Substitutions in a minibinder against a HIRAN domain protein

Target, a HIRAN domain protein from unclassified Bacteroidales: MEIRRHFATFYVAGFTYYEGMDCFSELQIGTSLSFQPEQDNPYDPCAVAIYYKERKIGFVPKDYNSFISQLLLLGYSQLFEVKVNQIDGTEHPEQQVRVSVKLRTIEEFLLTQSIEKNNLKEMALNPTSNCK

Starting binder: SAEAEAKYRRFIASGGKTPPSEVLVNADGTINQDAFVYFFRKAKDPKLSKEDKERVEQTLMEFLSALQ

Co-folded model of the target and the binder:
Amino acid sequence: MEIRRHFATFYVAGFTYYEGMDCFSELQIGTSLSFQPEQDNPYDPCAVAIYYKERKIGFVPKDYNSFISQLLLLGYSQLFEVKVNQIDGTEHPEQQVRVSVKLRTIEEFLLTQSIEKNNLKEMALNPTSNCK
Amino acid sequence: SAEAEAKYRRFIASGGKTPPSEVLVNADGTINQDAFVYFFRKAKDPKLSKEDKERVEQTLMEFLSALQ
Repeated sequence: MEIRRHFATFYVAGFTYYEGMDCFSELQIGTSLSFQPEQDNPYDPCAVAIYYKERKIGFVPKDYNSFISQLLLLGYSQLFEVKVNQIDGTEHPEQQVRVSVKLRTIEEFLLTQSIEKNNLKEMALNPTSNCK
Repeated sequence: SAEAEAKYRRFIASGGKTPPSEVLVNADGTINQDAFVYFFRKAKDPKLSKEDKERVEQTLMEFLSALQ
């Protein structure tokens, strides 16, 4: 069975209303972005903000945010690979930055968990090293 | 959702042997988002037996290994 790890492609919603224009020159195809759930958002409890480093650059569109939000709130942020796949500052404000979201492979997922948690280094990349 | 719960119950009744393609993937090849979230939520459920938790984790790992 083969399942494509591509989940979605979408434009960053509200890109020009946050800090996106302030960091626009730093963004390029392949730039990694991160998600931050906004549970306390009064307009949408499933809201997911998109960040470049510490700068908020917009939101995941409503059509895509429920699945992402629920997994983030369960602590599975490392499941998602988020990268810029289109940049065009001459386009409509809502179409200047497009993002590709993919599910990480098993190796990428485990490696990312190990690096961030450091609690799994005895178990993470060697199935025989941590017989428990 | 009730559908995701029903898929989970059938998966457990099978002894965890239902393949990920029957549980987590729709007929059109897209991810069944409700089931996917449900199974990942079950992997975090403190009330789940160790046996069932291992079955859920194994099927999720099999799914992730099948990604291209």

All structures and outcomes below are computed predictions, untested by experiment.

1. How does the binder substitution L67F fare? Prediction: It underperforms the starting design in silico. Like leucine, phenylalanine in this terminal loop rests against target I3, R5 and L103, but binder A66 loses its backbone hydrogen bond to target I3. The ring may displace the neighbouring backbone.

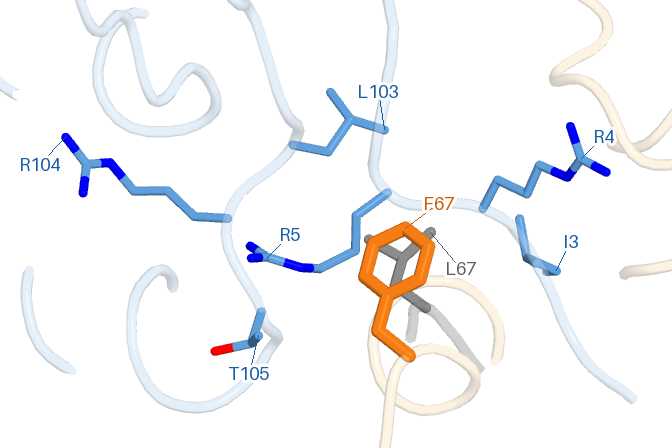
L67F beside target I3, R5 and L103, with the old side chain gray, the new one orange and target residues blue. Each close-up shows one of several predicted models, with close polar atoms joined by dashes; the text follows the consensus of the predictions, so the two can differ.

2. What does a charge at the same position, L67K, do? Prediction: The variant underperforms the start. Lysine keeps none of leucine's steady contacts, and the binder shifts, reaching target R4 while losing packing against target M1, I3 and L110. A charge probably suits this partly hydrophobic patch poorly.

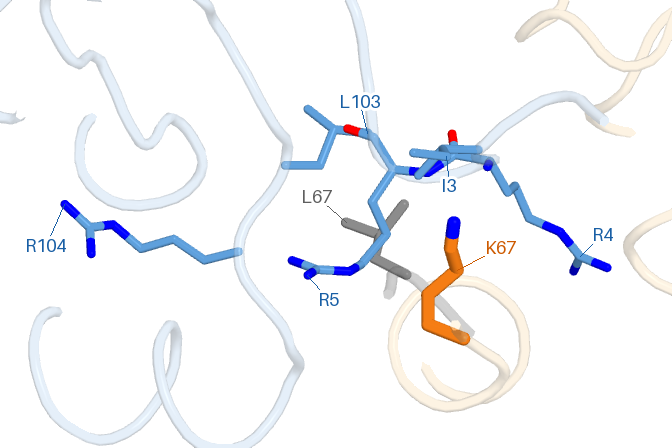
L67K with target I3, R4, R5 and L103.

3. What about L67W? Prediction: Tryptophan underperforms the original leucine. It retains only target R5, while binder A66 loses its packing and backbone hydrogen bond with target I3, and binder Q68 its packing with target E2. The indole seems too bulky for leucine's place.

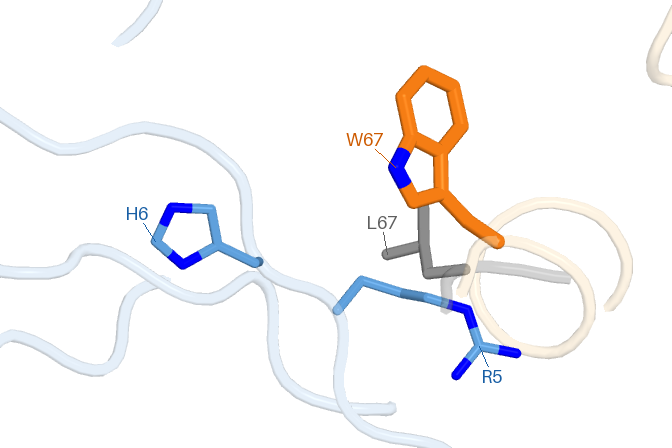
L67W near target R5 and H6, with the old binder overlaid on the new pose.

4. How do F40W and R41Q, both in helix 3, compare with the start? Prediction: Together they underperform it. Tryptophan adds target F109 to phenylalanine's partners L71, Y76 and L79, but its backbone no longer hydrogen-bonds to Y76. Glutamine keeps target L74 and loses arginine's hydrogen bond to target Q70. These polar losses may outweigh the added packing.

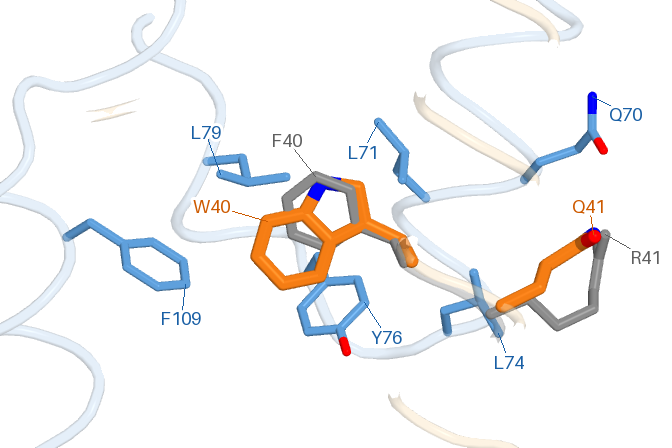
F40W and R41Q among target Q70, L74, Y76 and F109.

5. What follows from V37K with F40P? Prediction: The pair underperforms the start by a wide margin. The original residues covered target F67, Q70, L71, Y76 and L79; the variant cannot be placed reliably. Lysine would bring charge to a largely nonpolar surface, and proline could distort helix 3.

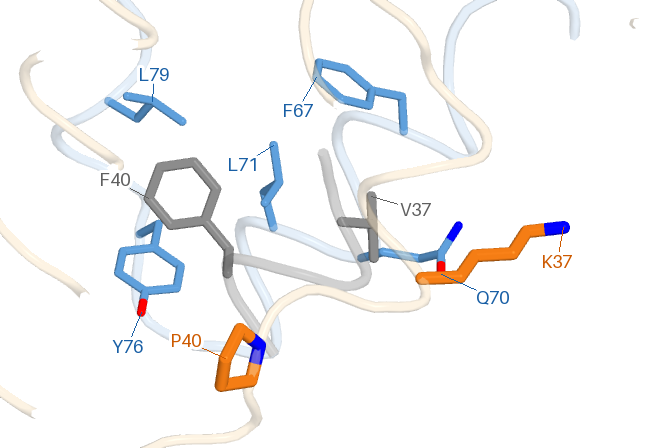
V37K and F40P overlaid on the earlier pose, near target F67, L71 and Y76.

6. What follows from S21K with F40A? Prediction: This pair outperforms the start and becomes the best design so far. In helix 2, lysine touches target M1 as serine did. Alanine gives up target L71 and L79 but preserves the packing and backbone hydrogen bond with Y76. Binder I31 now reaches target F67, and binder K44 reaches target L74. A smaller side chain may let helix 3 settle closer, though neither substitution is tested alone.

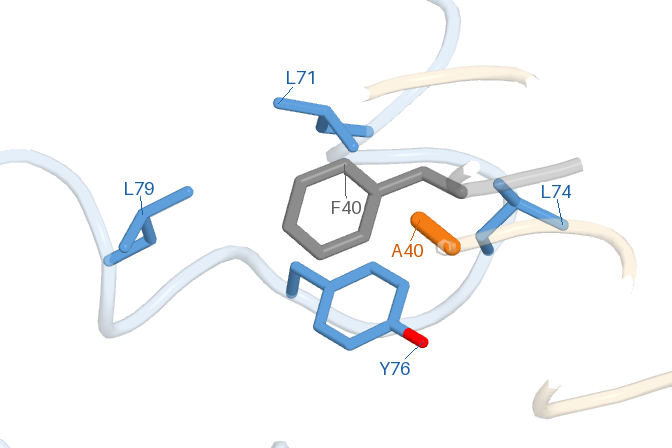
F40A beside target L71, L74, Y76 and L79.

7. How does that design respond to F36Y in helix 3 and L64Y in helix 4? Prediction: The variant underperforms it. Binder Y36 keeps phenylalanine's contacts with target F67, L71 and L79. Position 64 trades target L79 and I106 for R5, L103, R104 and T105, hydrogen-bonding to the R104 backbone. The binder shifts, gaining helix 4 contacts but losing some made by its V25, I31 and V37, apparently a poor exchange.

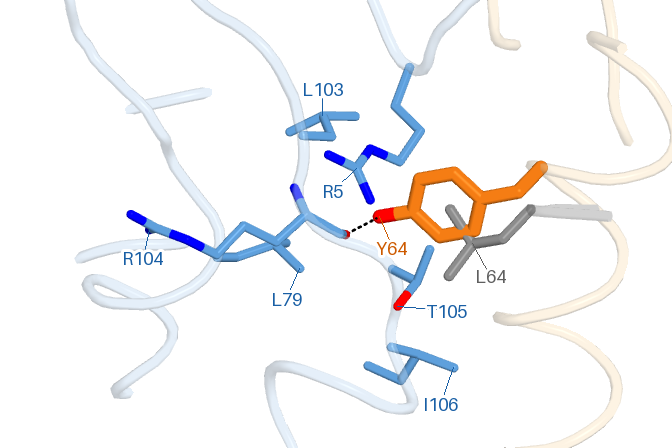
L64Y near target R5, L79 and R104, with the old binder overlaid on the new pose.

8. What is the effect of V25R, R41E, K44I and E57R? Prediction: The set underperforms the best design so far. The binder docks differently, and its loop residue 25 leaves target I3. Positions 41 and 44 abandon target Q70, L74 and Y76: glutamate forms a salt bridge with target R4, and isoleucine meets target F7, A8, Y64 and F67. Previously free, position 57 engages target S66 and F67. The new contacts seem not to compensate for the old.

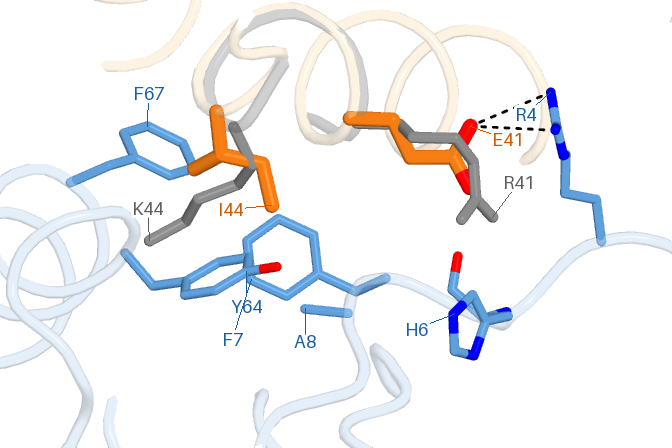
K44I and R41E near target R4, F7 and F67, with the old binder overlaid on the new pose.

9. How do K21L, E57D, A66G and Q68N fare? Prediction: In silico, they underperform the best design so far. Position 21 moves from target M1 to I3, position 57 stays free, and asparagine preserves glutamine's contacts with target E2 and I3. Glycine only grazes I3, where alanine packed. Binder I31 loses target F67 and binder A40 its hydrogen bond to target Y76, which may contribute.

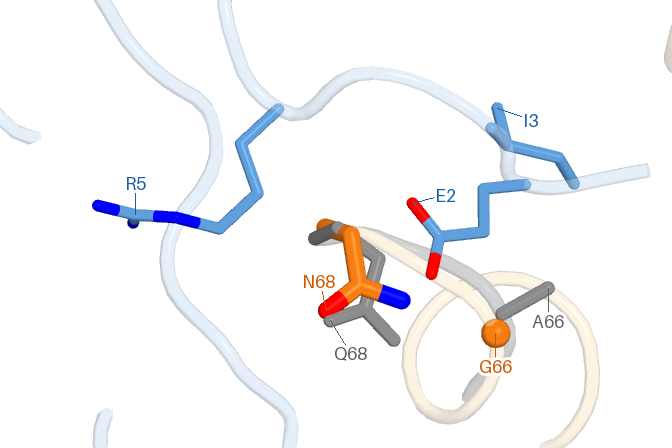
Q68N and A66G with target E2, I3 and R5.

10. What does M61K, in helix 4, do alone? Prediction: It outperforms the best design so far and is carried forward. Lysine lies against target I106 as methionine did, presumably through its hydrocarbon stem. The binder shifts: its K21 gains a hydrogen bond to the target M1 backbone and its Q68 one to target E2, while its K44 leaves target L74. The benefit may therefore be indirect.

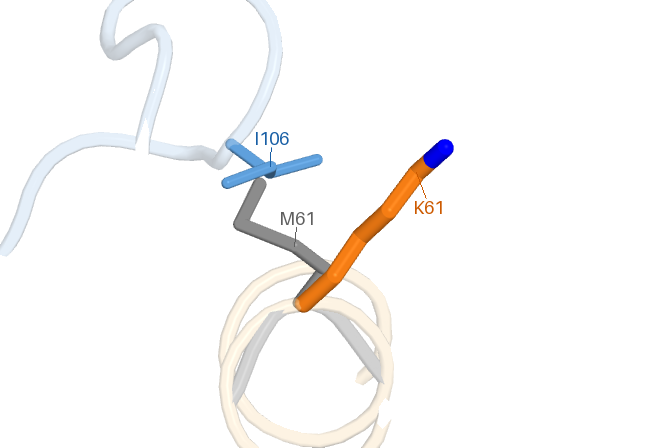
M61K beside target I106, with the old binder overlaid on the new pose.

11. What happens on adding S1D, E57L, K61R and A66S? Prediction: The result outperforms the trial 10 design, and all four are kept. Positions 1 and 57 make no lasting target contact, arginine takes lysine's place on target I106, and serine only brushes target I3, where alanine packed. Binder R41 loses its hydrogen bond to target Q70, and some packing on target F7 and F67 disappears. The contacts do not explain the gain.

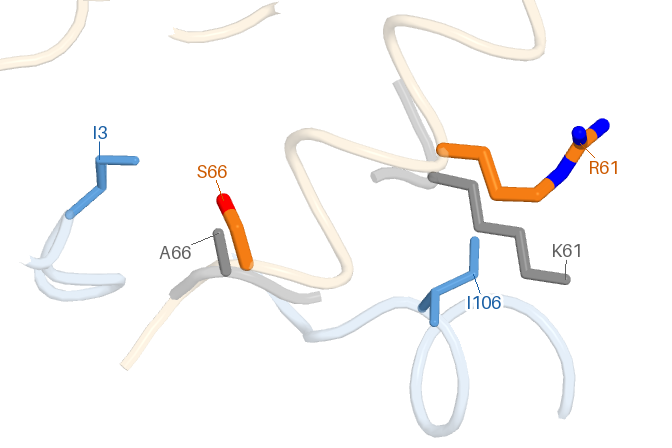
K61R and A66S with target I106 and I3.

12. How does R41Q fare by itself? Prediction: It performs about level with the best design so far and is not kept. Glutamine rests on target L74 just as arginine does. With the hydrogen bond to target Q70 already absent, arginine's charge appears dispensable in this design.

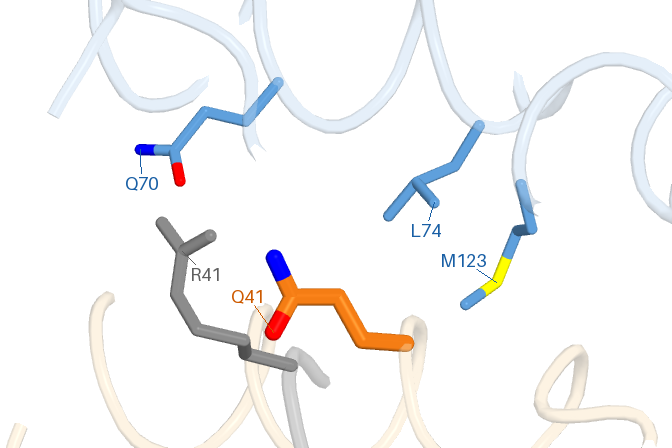
R41Q near target Q70, L74 and M123.

13. What comes of K21S, F36L, K44Q and R61V? Prediction: They greatly underperform the best design so far. Binder K21 had skimmed target M1, while positions 36, 44 and 61 covered target F67, L71, L79, Y76 and I106. No dependable arrangement now emerges. Shortening all these side chains may remove too much packing, but no single one can be blamed.

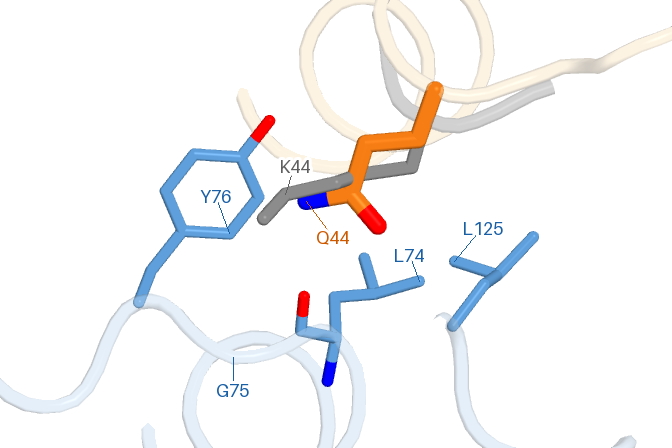
K44Q overlaid on the earlier pose, near target L74, G75 and Y76.

14. What does S65E do in helix 4? Prediction: It roughly matches the best design so far, and serine stays. Where serine touched target I106, glutamate sits near the like charge of target E107. Binder L64 gains target L103 as binder F63 loses target I3. Any repulsion seems small or offset.

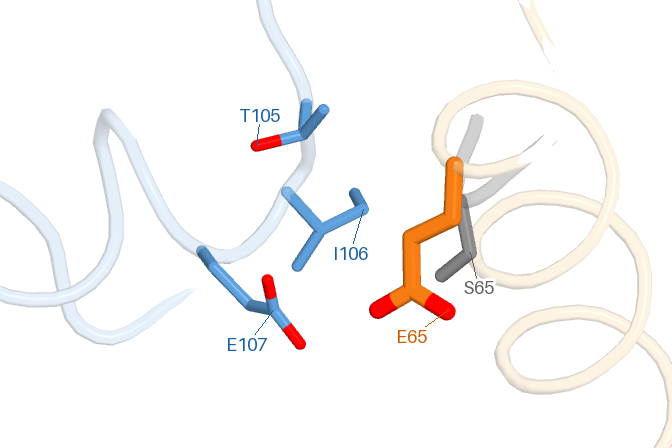
S65E beside target T105, I106 and E107.

15. How does F36M compare? Prediction: It neither outperforms nor underperforms the best design so far, which is retained. Methionine keeps target F67 but loses L71 and L79, while binder Q33 picks up target F7. An aromatic ring therefore seems optional here.

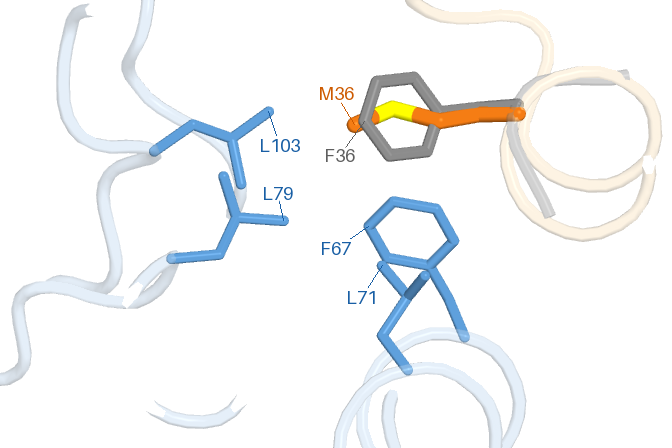
F36M among target F67, L71, L79 and L103.

16. What is the effect of K21F, Q33G, A40V and L67V? Prediction: This variant underperforms the best design so far by a large margin. The binder sits differently, with position 21 off target M1 and position 33 off target F67. Binder V40 lacks alanine's backbone hydrogen bond to target Y76, and position 67 moves from target I3, R4, R5 and L103 to F67. Disturbing several anchors together probably accounts for the drop.

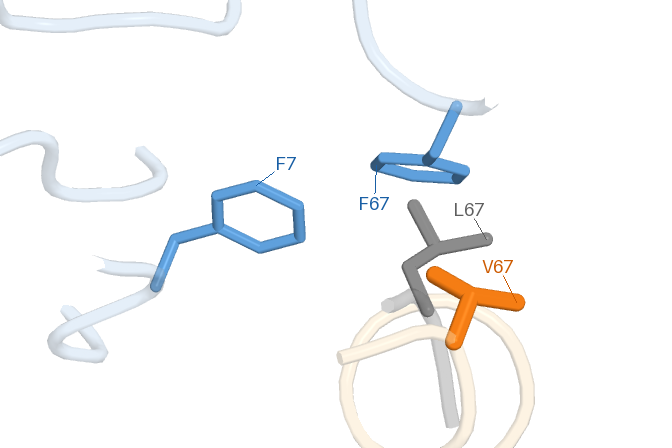
L67V near target F7 and F67, with the old binder overlaid on the new pose.

17. How do G29I, A40Y, R41E and K44F fare? Prediction: They heavily underperform the best design so far. Binder loop residue G29 had lightly touched target M1 and I3, and the other three lay on target L74 or Y76. The variant's placement is too uncertain to assign contacts. Crowding around target Y76 by two new rings is one possible cause.

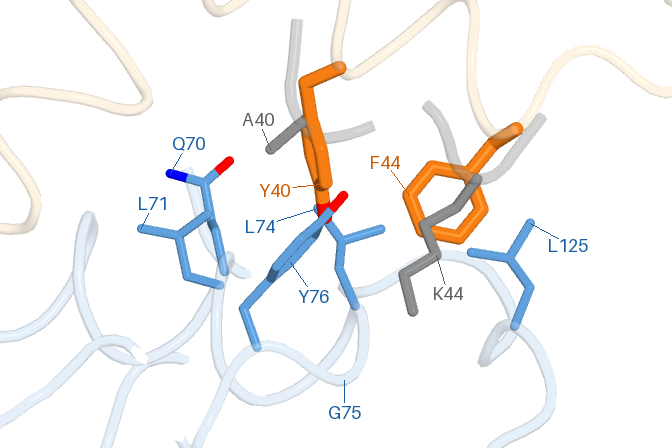
K44F and A40Y overlaid on the earlier pose, near target L71, L74 and Y76.

The best design overall comes from trial 11. It carries S1D, S21K, F40A, E57L, M61R and A66S relative to the start, which it far outperforms in silico, and its interface is confidently predicted.

Final binder: DAEAEAKYRRFIASGGKTPPKEVLVNADGTINQDAFVYFARKAKDPKLSKEDKERVLQTLREFLSSLQ

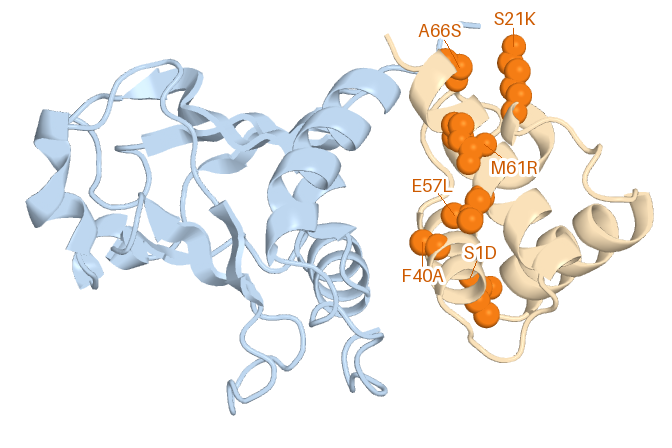
The final complex, with the target pale blue, the binder pale orange and side chains that differ from the start as orange spheres.

The predictions favor a binder whose helix 3 covers the target's hydrophobic F67, L71, L74, Y76 and L79. Nonpolar residues at 36 and 37 supply much of this packing, with phenylalanine or methionine serving at 36. Position 40 is alanine in the leading designs, its backbone hydrogen-bonded to target Y76. Arginine or glutamine suits 41, binder K44 lies on target Y76, and binder D34 forms a salt bridge with target K132.

In helix 4, the predictions favor lysine or arginine at 61 against target I106, alongside binder F63 and L64 on target I3 and L79, respectively. Binder V25 also covers I3. The clearest preference is for leucine at 67, against target I3, R4, R5 and L103, with binder Q68 pairing backbone to backbone with I3.

The predictions disfavor aromatic residues or lysine at 67. With less certainty, because the substitutions came in groups, they also disfavor charge at 37, proline or the largest rings at 40, tyrosine at 64, and trimming several interface side chains at once.